Q: The target is a Uma2 family endonuclease from Clostridium perfringens.

Target sequence: MGVPDAKIYTLDEYNKLRESSKDLYEFIDGEIIKLWSPSTMHQTVALNLGMELKKYFSKSKCKVMLAPYDVFLSKDDIKTDVVIPDISVMCDKSGFDDKRYKGVPTLIGV

Starting antibody Fv, with heavy (HC) and light (LC) chains each numbered sequentially: VH: EVQLVQSGAEVKKPGESLKISCKGSGYDFSISYIGWVRQMPGKGLEWMGVINPYSSSTRYSPSFQGQVTISADKSISTAYLQWSSLKASDTAMYYCARIQHVRSGSRYYYDMDVWGKGTTVTVSS VL: QSVLTQPPSASGTPGQRVTISCSGSSSNSDGYTVYWYQQLPGTAPKLFIYRNNNRASGVPDRFSGSKSGTSASLAISGLRSEDEADYYCAALDNRDATTVFGTGTKVTVL

Computed backbone of the complex, before any changes:
Amino acid sequence: MGVPDAKIYTLDEYNKLRESSKDLYEFIDGEIIKLWSPSTMHQTVALNLGMELKKYFSKSKCKVMLAPYDVFLSKDDIKTDVVIPDISVMCDKSGFDDKRYKGVPTLIGV
Amino acid sequence: EVQLVQSGAEVKKPGESLKISCKGSGYDFSISYIGWVRQMPGKGLEWMGVINPYSSSTRYSPSFQGQVTISADKSISTAYLQWSSLKASDTAMYYCARIQHVRSGSRYYYDMDVWGKGTTVTVSS
Amino acid sequence: QSVLTQPPSASGTPGQRVTISCSGSSSNSDGYTVYWYQQLPGTAPKLFIYRNNNRASGVPDRFSGSKSGTSASLAISGLRSEDEADYYCAALDNRDATTVFGTGTKVTVL
């Protein structure tokens, strides 16, 4: 229960929550998990890492993204997790739509 | 604002049944957990168990397994604590509390953050 | 034996520092996170310290928490008469939210 025996939220229910709430939530194994605000130190580390990754990938077609940015981890519609990584790198641009990424990023940092 | 509103005080006799309630407001009731805590007169806090109101899945403290039933009706944002046959030793204050599963950085936590004001249950002749 | 032991009482004069210990019988403390609750006479517990050392909203900065190994501590600096209350630590299991409360400490302001 704390450890879910019956994680039966649907992706549609999760999406409705995201539309109606100002808080950020992840959707992992049918469970909705609130994302807490990062500390000052966490923010500083994430920004510095993002800068280094942007430099490293500067001559490639890869994009480096910072939070908040929803990543829908699914190769099909049967099971989808939604994460909001502090940083992510996407080299397969076919996963981008206007507001999110659908697919498996090349790299994720939390 | 986030609130947990508990049902009023109860005076009962041994052997009677009882169901007390905890209604959540100001947040999405179905995405959090509700924990129940007993405080016997003059004593400390005792964890009784927890429910996921969406699935109705429960987990009980070993001391309370089989002694009470925890349930929820998510359509009215309400959790319940229920006895089929009260004992005098059930005389206590009963609190509900909201538990949120959160991620902060790379770690996951359960925060017990908001408490109801409690329901006094008195079981005597 | 999941018991968190606290001193039954602690006291100080206004302006002094009071420290409350919270120690478990379990040697494996890395799967648990510590919380502190204030219970004023005749009222419900209120969250004061979450996730070992973070102050809840509205809690004065003279309250601080720490955790080391199987031991945790709440400190109240600059003690005031309104701090007179019962204080409970709690350990919540990070996997399933299983909760153990401490035995409680009555703080008296002399």

A: Every structure and effect on binding described here comes from computation, not experiment.

Q: What happens with HC Y54L in CDR-H2 and HC Y110S in CDR-H3?

A: The predicted effect is strongly negative. HC Tyr54 originally rests against target Ile8, Tyr9 and Glu13, hydrogen bonding to Glu13 and the Ile8 backbone, while HC Tyr110 contacts target Gly2. Leucine cannot make those bonds, a plausible cost, but the variant cannot be placed reliably enough to tell.

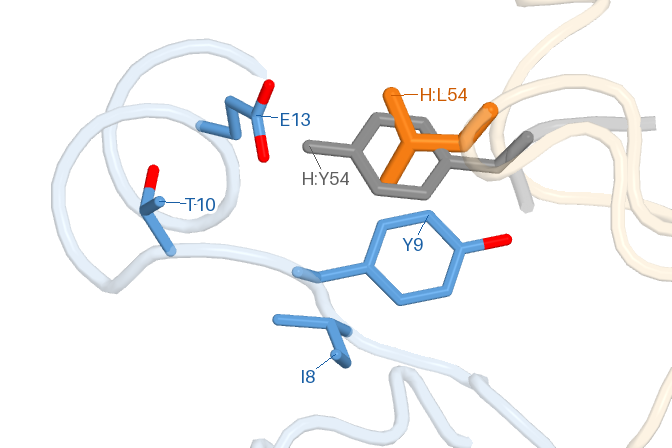
HC Y54L near target Ile8, Tyr9 and Glu13, with the old side chain gray, the new one orange and the target blue. Only one of the repeated predictions is pictured each time, with dashes for its possible hydrogen bonds; the description keeps to bonds found in a majority of the models.

Q: And LC Y50K in the framework with LC A97D in CDR-L3?

A: The pair scores level with the incumbent, still the starting design. LC Lys50 lies against target Trp36 as the tyrosine does, suggesting that no ring is required. LC Asp97 only grazes target Met1 and Gly2.

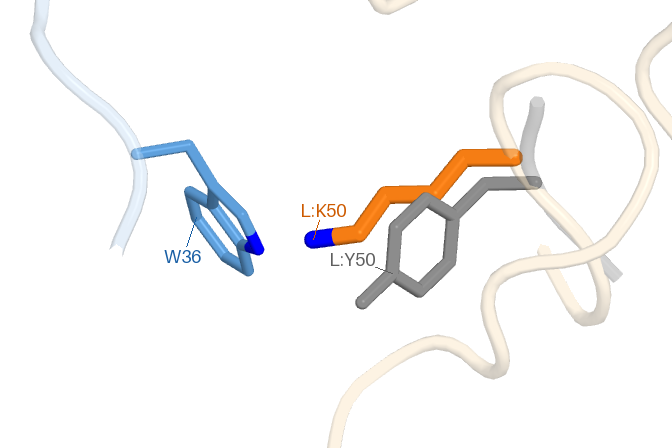
LC Y50K beside target Trp36.

Q: What about HC T58G in CDR-H2 and HC H101K in CDR-H3?

A: The prediction hardly moves. HC Lys101 turns histidine's hydrogen bond with target Glu31 into a salt bridge, keeping the Ile33 contact and the backbone bond to Lys34. HC Gly58 gives up a faint touch on target Met1. The new charge pair brings no evident net benefit.

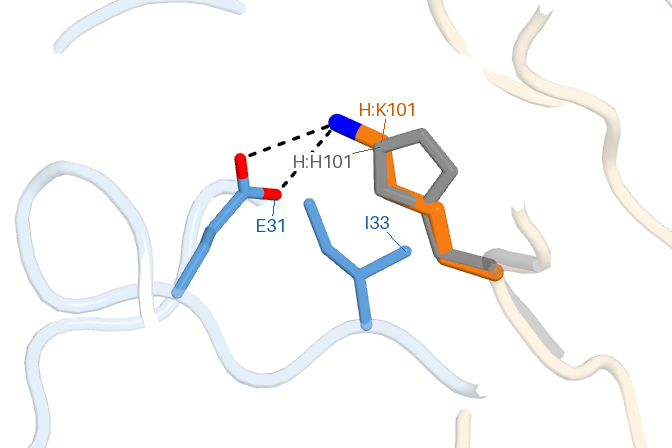
HC H101K with target Glu31 and Ile33.

Q: How do HC S104A and HC Y110R, both in CDR-H3, fare?

A: Their predicted effect is neutral. HC Ala104 skims target Trp36, like the serine. HC Arg110 loses tyrosine's contact with target Gly2 and just reaches Glu31, so the Gly2 contact looks dispensable.

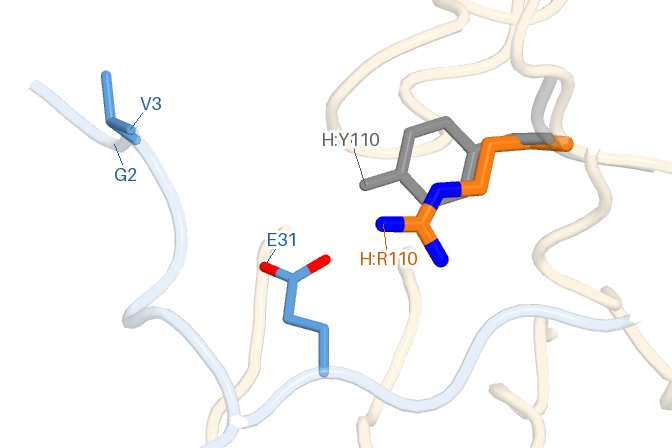
HC Y110R near target Gly2, Val3 and Glu31.

Q: And HC S104M with HC Y110F at those positions?

A: This variant scores below the incumbent. It enlarges the side chain near target Trp36 and removes a hydroxyl from the ring near Gly2. Its placement is too uncertain for contacts to explain the drop.

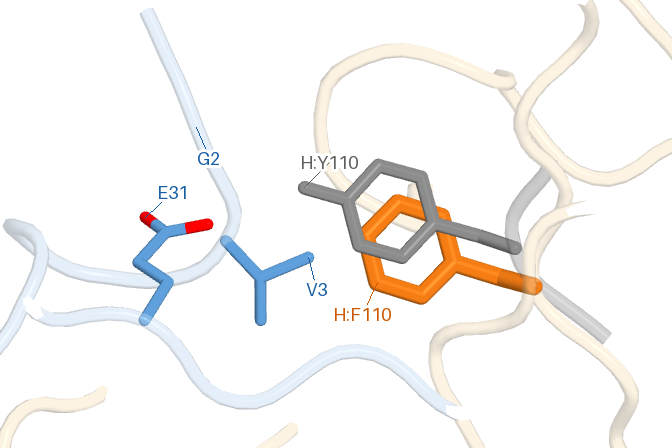
HC Y110F near target Gly2, Val3 and Glu31.

Q: The next step pairs HC R59N in CDR-H2 with LC R95H in CDR-L3. What follows?

A: It scores about the same. Unlike the arginine, HC Asn59 settles against target Gly2 and Val3 and hydrogen bonds to the Val3 backbone. LC His95 loses a glancing contact with those residues. The target's N-terminus may be too flexible to reward such contacts.

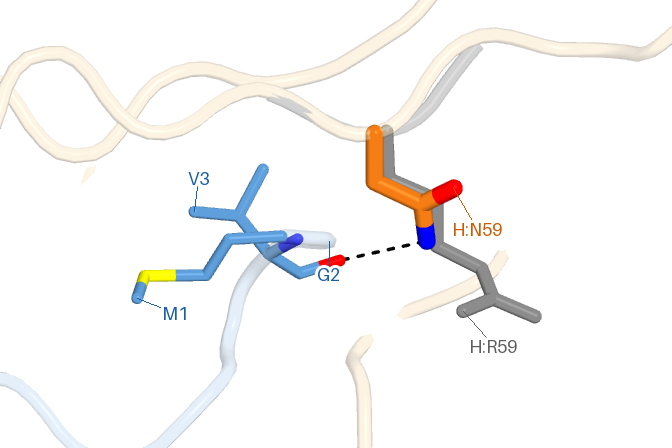
HC R59N beside target Met1, Gly2 and Val3.

Q: What comes of HC S30W in CDR-H1 and HC N52R in CDR-H2?

A: The predicted effect is positive, and this becomes the incumbent. HC Trp30 keeps serine's backbone bond to target Tyr9 and spreads its rings across Tyr9, Glu13, Leu17 and Ile32. Where asparagine merely brushes target Ala6, HC Arg52 forms a salt bridge with Glu31 and a hydrogen bond to the Lys7 backbone. Covering a largely hydrophobic patch and pairing charges could both contribute.

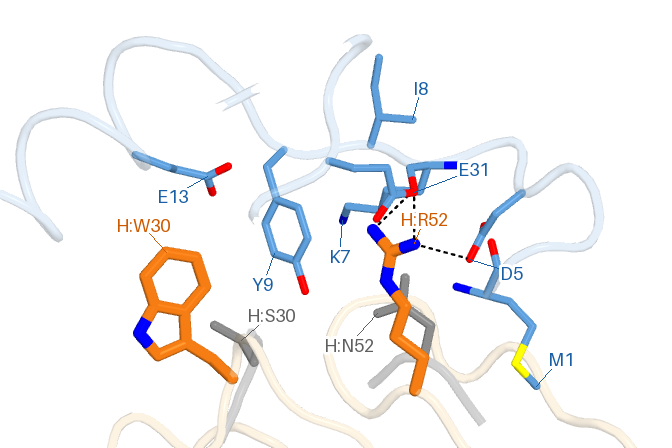
HC S30W and N52R with target residues including Lys7, Tyr9, Glu13 and Glu31.

Q: On that design, what do HC Y110R and, in CDR-L3, LC D96E do?

A: They leave the prediction essentially unchanged. Neither original residue now holds a steady contact. HC Arg110 grazes target Gly2 and Val3, and LC Glu96 stays clear, so both positions seem peripheral.

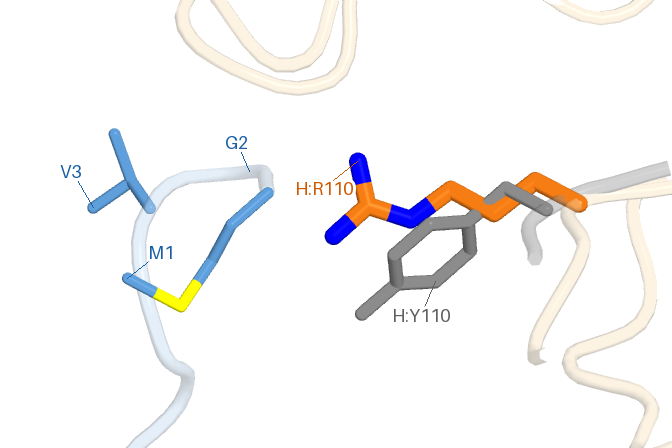
HC Y110R near target Met1, Gly2 and Val3.

Q: And HC R52W with HC Y108L in CDR-H3?

A: The predicted effect is negative. HC Trp52 contacts target Ala6, Lys7 and Tyr9 and hydrogen bonds to Tyr9, but forfeits the Glu31 salt bridge. HC Leu108 retains target Ile33 but loses Ile28, which the tyrosine reaches. Either loss could be responsible.

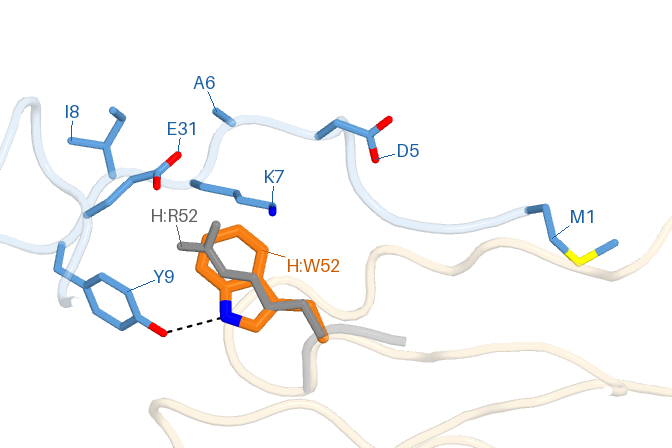
HC R52W among target residues including Ala6, Lys7, Tyr9 and Glu31.

Q: What about HC D28E in CDR-H1 and HC R103T in CDR-H3?

A: Together they score on a par with the incumbent. HC Glu28 keeps aspartate's contact with target Leu17. HC Thr103 gives up arginine's salt bridge to target Glu26, its hydrogen bond to the Ile84 backbone and its Val110 contact. It still meets Leu35, adds Ile33 and preserves backbone bonds with Lys34 and Trp36, which may matter more than the charge.

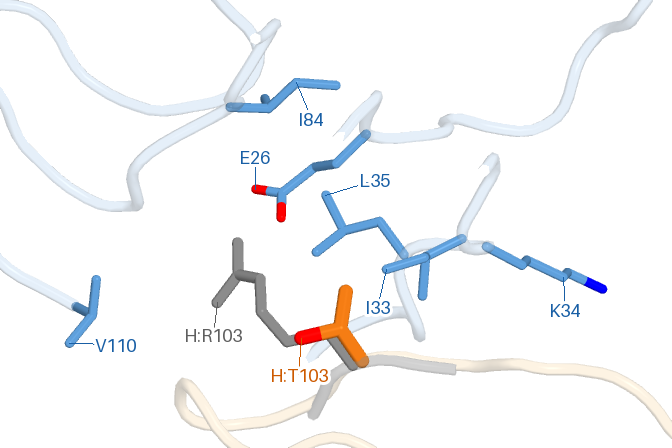
HC R103T with target residues including Glu26, Ile33, Lys34 and Leu35.

Q: How do HC H101N and HC Y108F, both in CDR-H3, compare?

A: They score above the incumbent and are carried forward. HC Asn101 keeps histidine's contact with target Ile33 and backbone bond to Lys34, and HC Phe108 covers target Ile28 and Ile33 as tyrosine does. Dropping a hydroxyl may suit those isoleucines, but the unchanged contacts do not explain the gain.

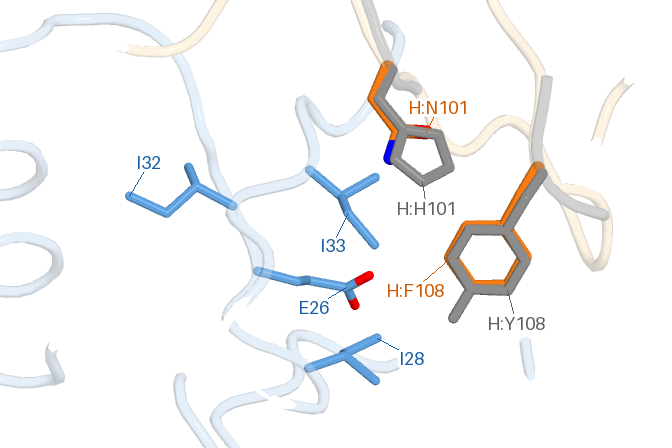
HC H101N and Y108F near target Glu26, Ile28, Ile32 and Ile33.

Q: And HC S55T in CDR-H2 with LC Y50V?

A: Here the predicted effect is positive, giving a new incumbent. HC Thr55 trades serine's hydrogen bond to target Asp5 for packing against Ile8, which HC Arg52 now touches too. LC Val50 maintains the contact with target Trp36. Threonine's extra methyl may suit Ile8, though neither replacement is tested alone.

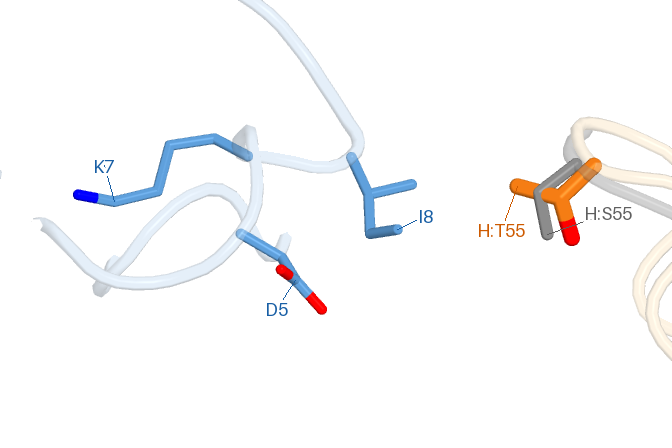
HC S55T near target Asp5, Lys7 and Ile8.

Q: What follows from HC Y33K in CDR-H1 and LC D96S?

A: The prediction stays about even. Neither position has a steady target contact before or after. Elsewhere, hydrogen bonds appear to target Tyr9 and Glu31 while some packing on Ile8 and Tyr9 disappears, perhaps balancing out.

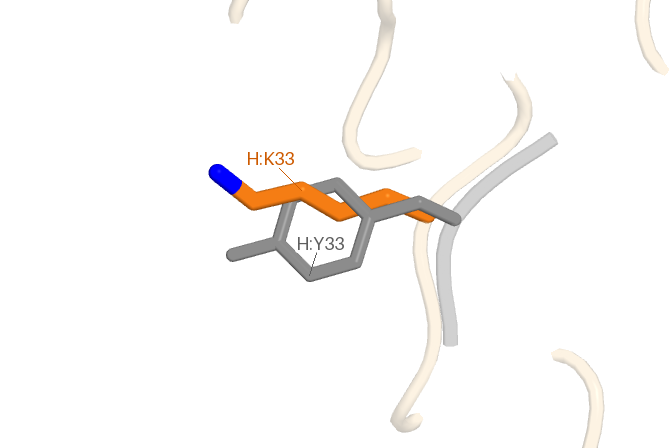
HC Y33K, with no target residue close enough to be drawn.

Q: What do HC W30F and HC R52N do?

A: They score far below the incumbent, and the binder shifts position. HC Phe30 retains the backbone bond to target Tyr9 but none of tryptophan's packing. HC Asn52 contacts target Pro4 instead of Ile8, Tyr9 and Glu31. HC Tyr54 and Thr55 also lose Ile8, suggesting that the two replaced residues jointly anchor this region.

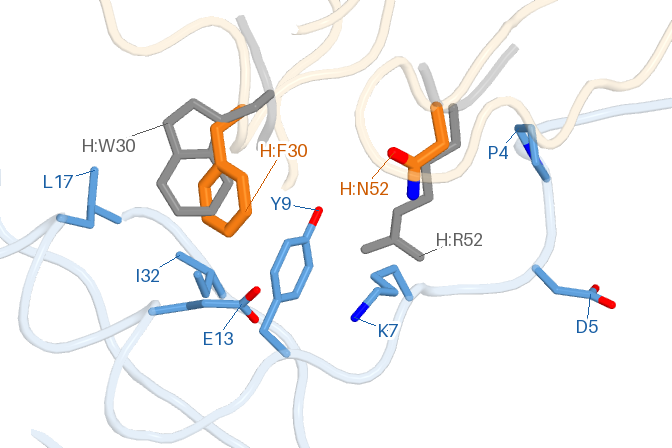
HC W30F and R52N with target residues including Pro4, Tyr9, Glu13, Leu17 and Ile32.

Q: And HC Y54D with HC S104R?

A: The predicted effect is sharply negative, with a shifted pose. HC Asp54 touches and hydrogen bonds to target Tyr9 but loses Ile8 and the bond to Glu13, whose negative charge may repel it. HC Arg104 lies against target Trp36, as the serine now does. HC Trp30 also loses much of its hold, and the blame cannot be divided between the replacements.

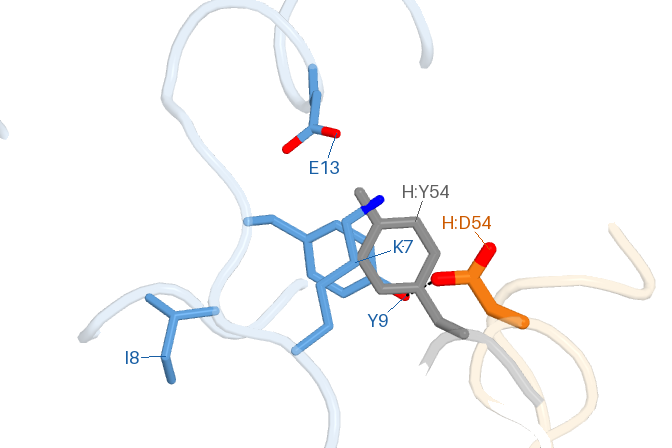
HC Y54D near target Lys7, Ile8, Tyr9 and Glu13.

Q: Which design is best overall?

A: The one carrying HC S30W, N52R, S55T, H101N and Y108F with LC Y50V. It scores far above the start, with moderate confidence in its modelled interface.

Its sequence is: VH: EVQLVQSGAEVKKPGESLKISCKGSGYDFWISYIGWVRQMPGKGLEWMGVIRPYTSSTRYSPSFQGQVTISADKSISTAYLQWSSLKASDTAMYYCARIQNVRSGSRFYYDMDVWGKGTTVTVSS VL: QSVLTQPPSASGTPGQRVTISCSGSSSNSDGYTVYWYQQLPGTAPKLFIVRNNNRASGVPDRFSGSKSGTSASLAISGLRSEDEADYYCAALDNRDATTVFGTGTKVTVL

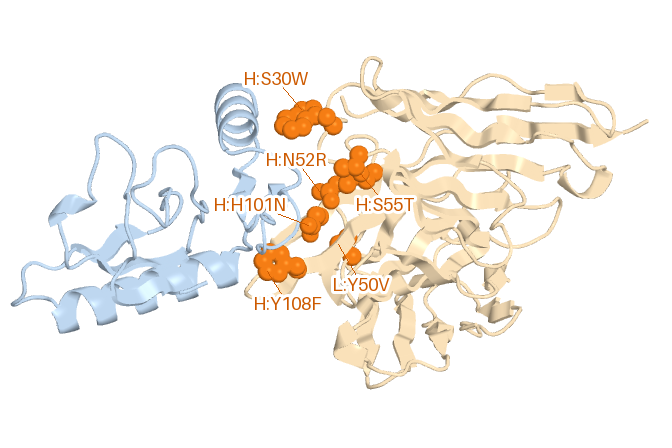
The final complex, with the target pale blue, the binder pale orange and side chains that differ from the start as orange spheres.

Q: What does this target want from a binder?

A: The predictions favor broad hydrophobic cover of target Tyr9, Leu17 and Ile32, supplied by HC Trp30 and Ile31. Nearby, they favor HC Arg52 pairing with target Glu31, HC Tyr54 covering Ile8 and Tyr9 while hydrogen bonding to Glu13, and HC Thr55 against Ile8.

In CDR-H3, the favored design uses backbone bonds from HC Asn101 and Arg103 to target Lys34 and Trp36, although threonine is tolerated at HC 103. An aromatic ring at HC 108 spans target Ile28 and Ile33, and valine at LC 50 suffices against Trp36.

Since replacements come in pairs, individual preferences remain inferences. Extra contacts at the target's N-terminus bring no predicted gain. The predictions argue against shrinking HC Trp30, removing the charge at HC 52, replacing HC Tyr54 with leucine or aspartate, using leucine at HC 108, or putting a long side chain at HC 104.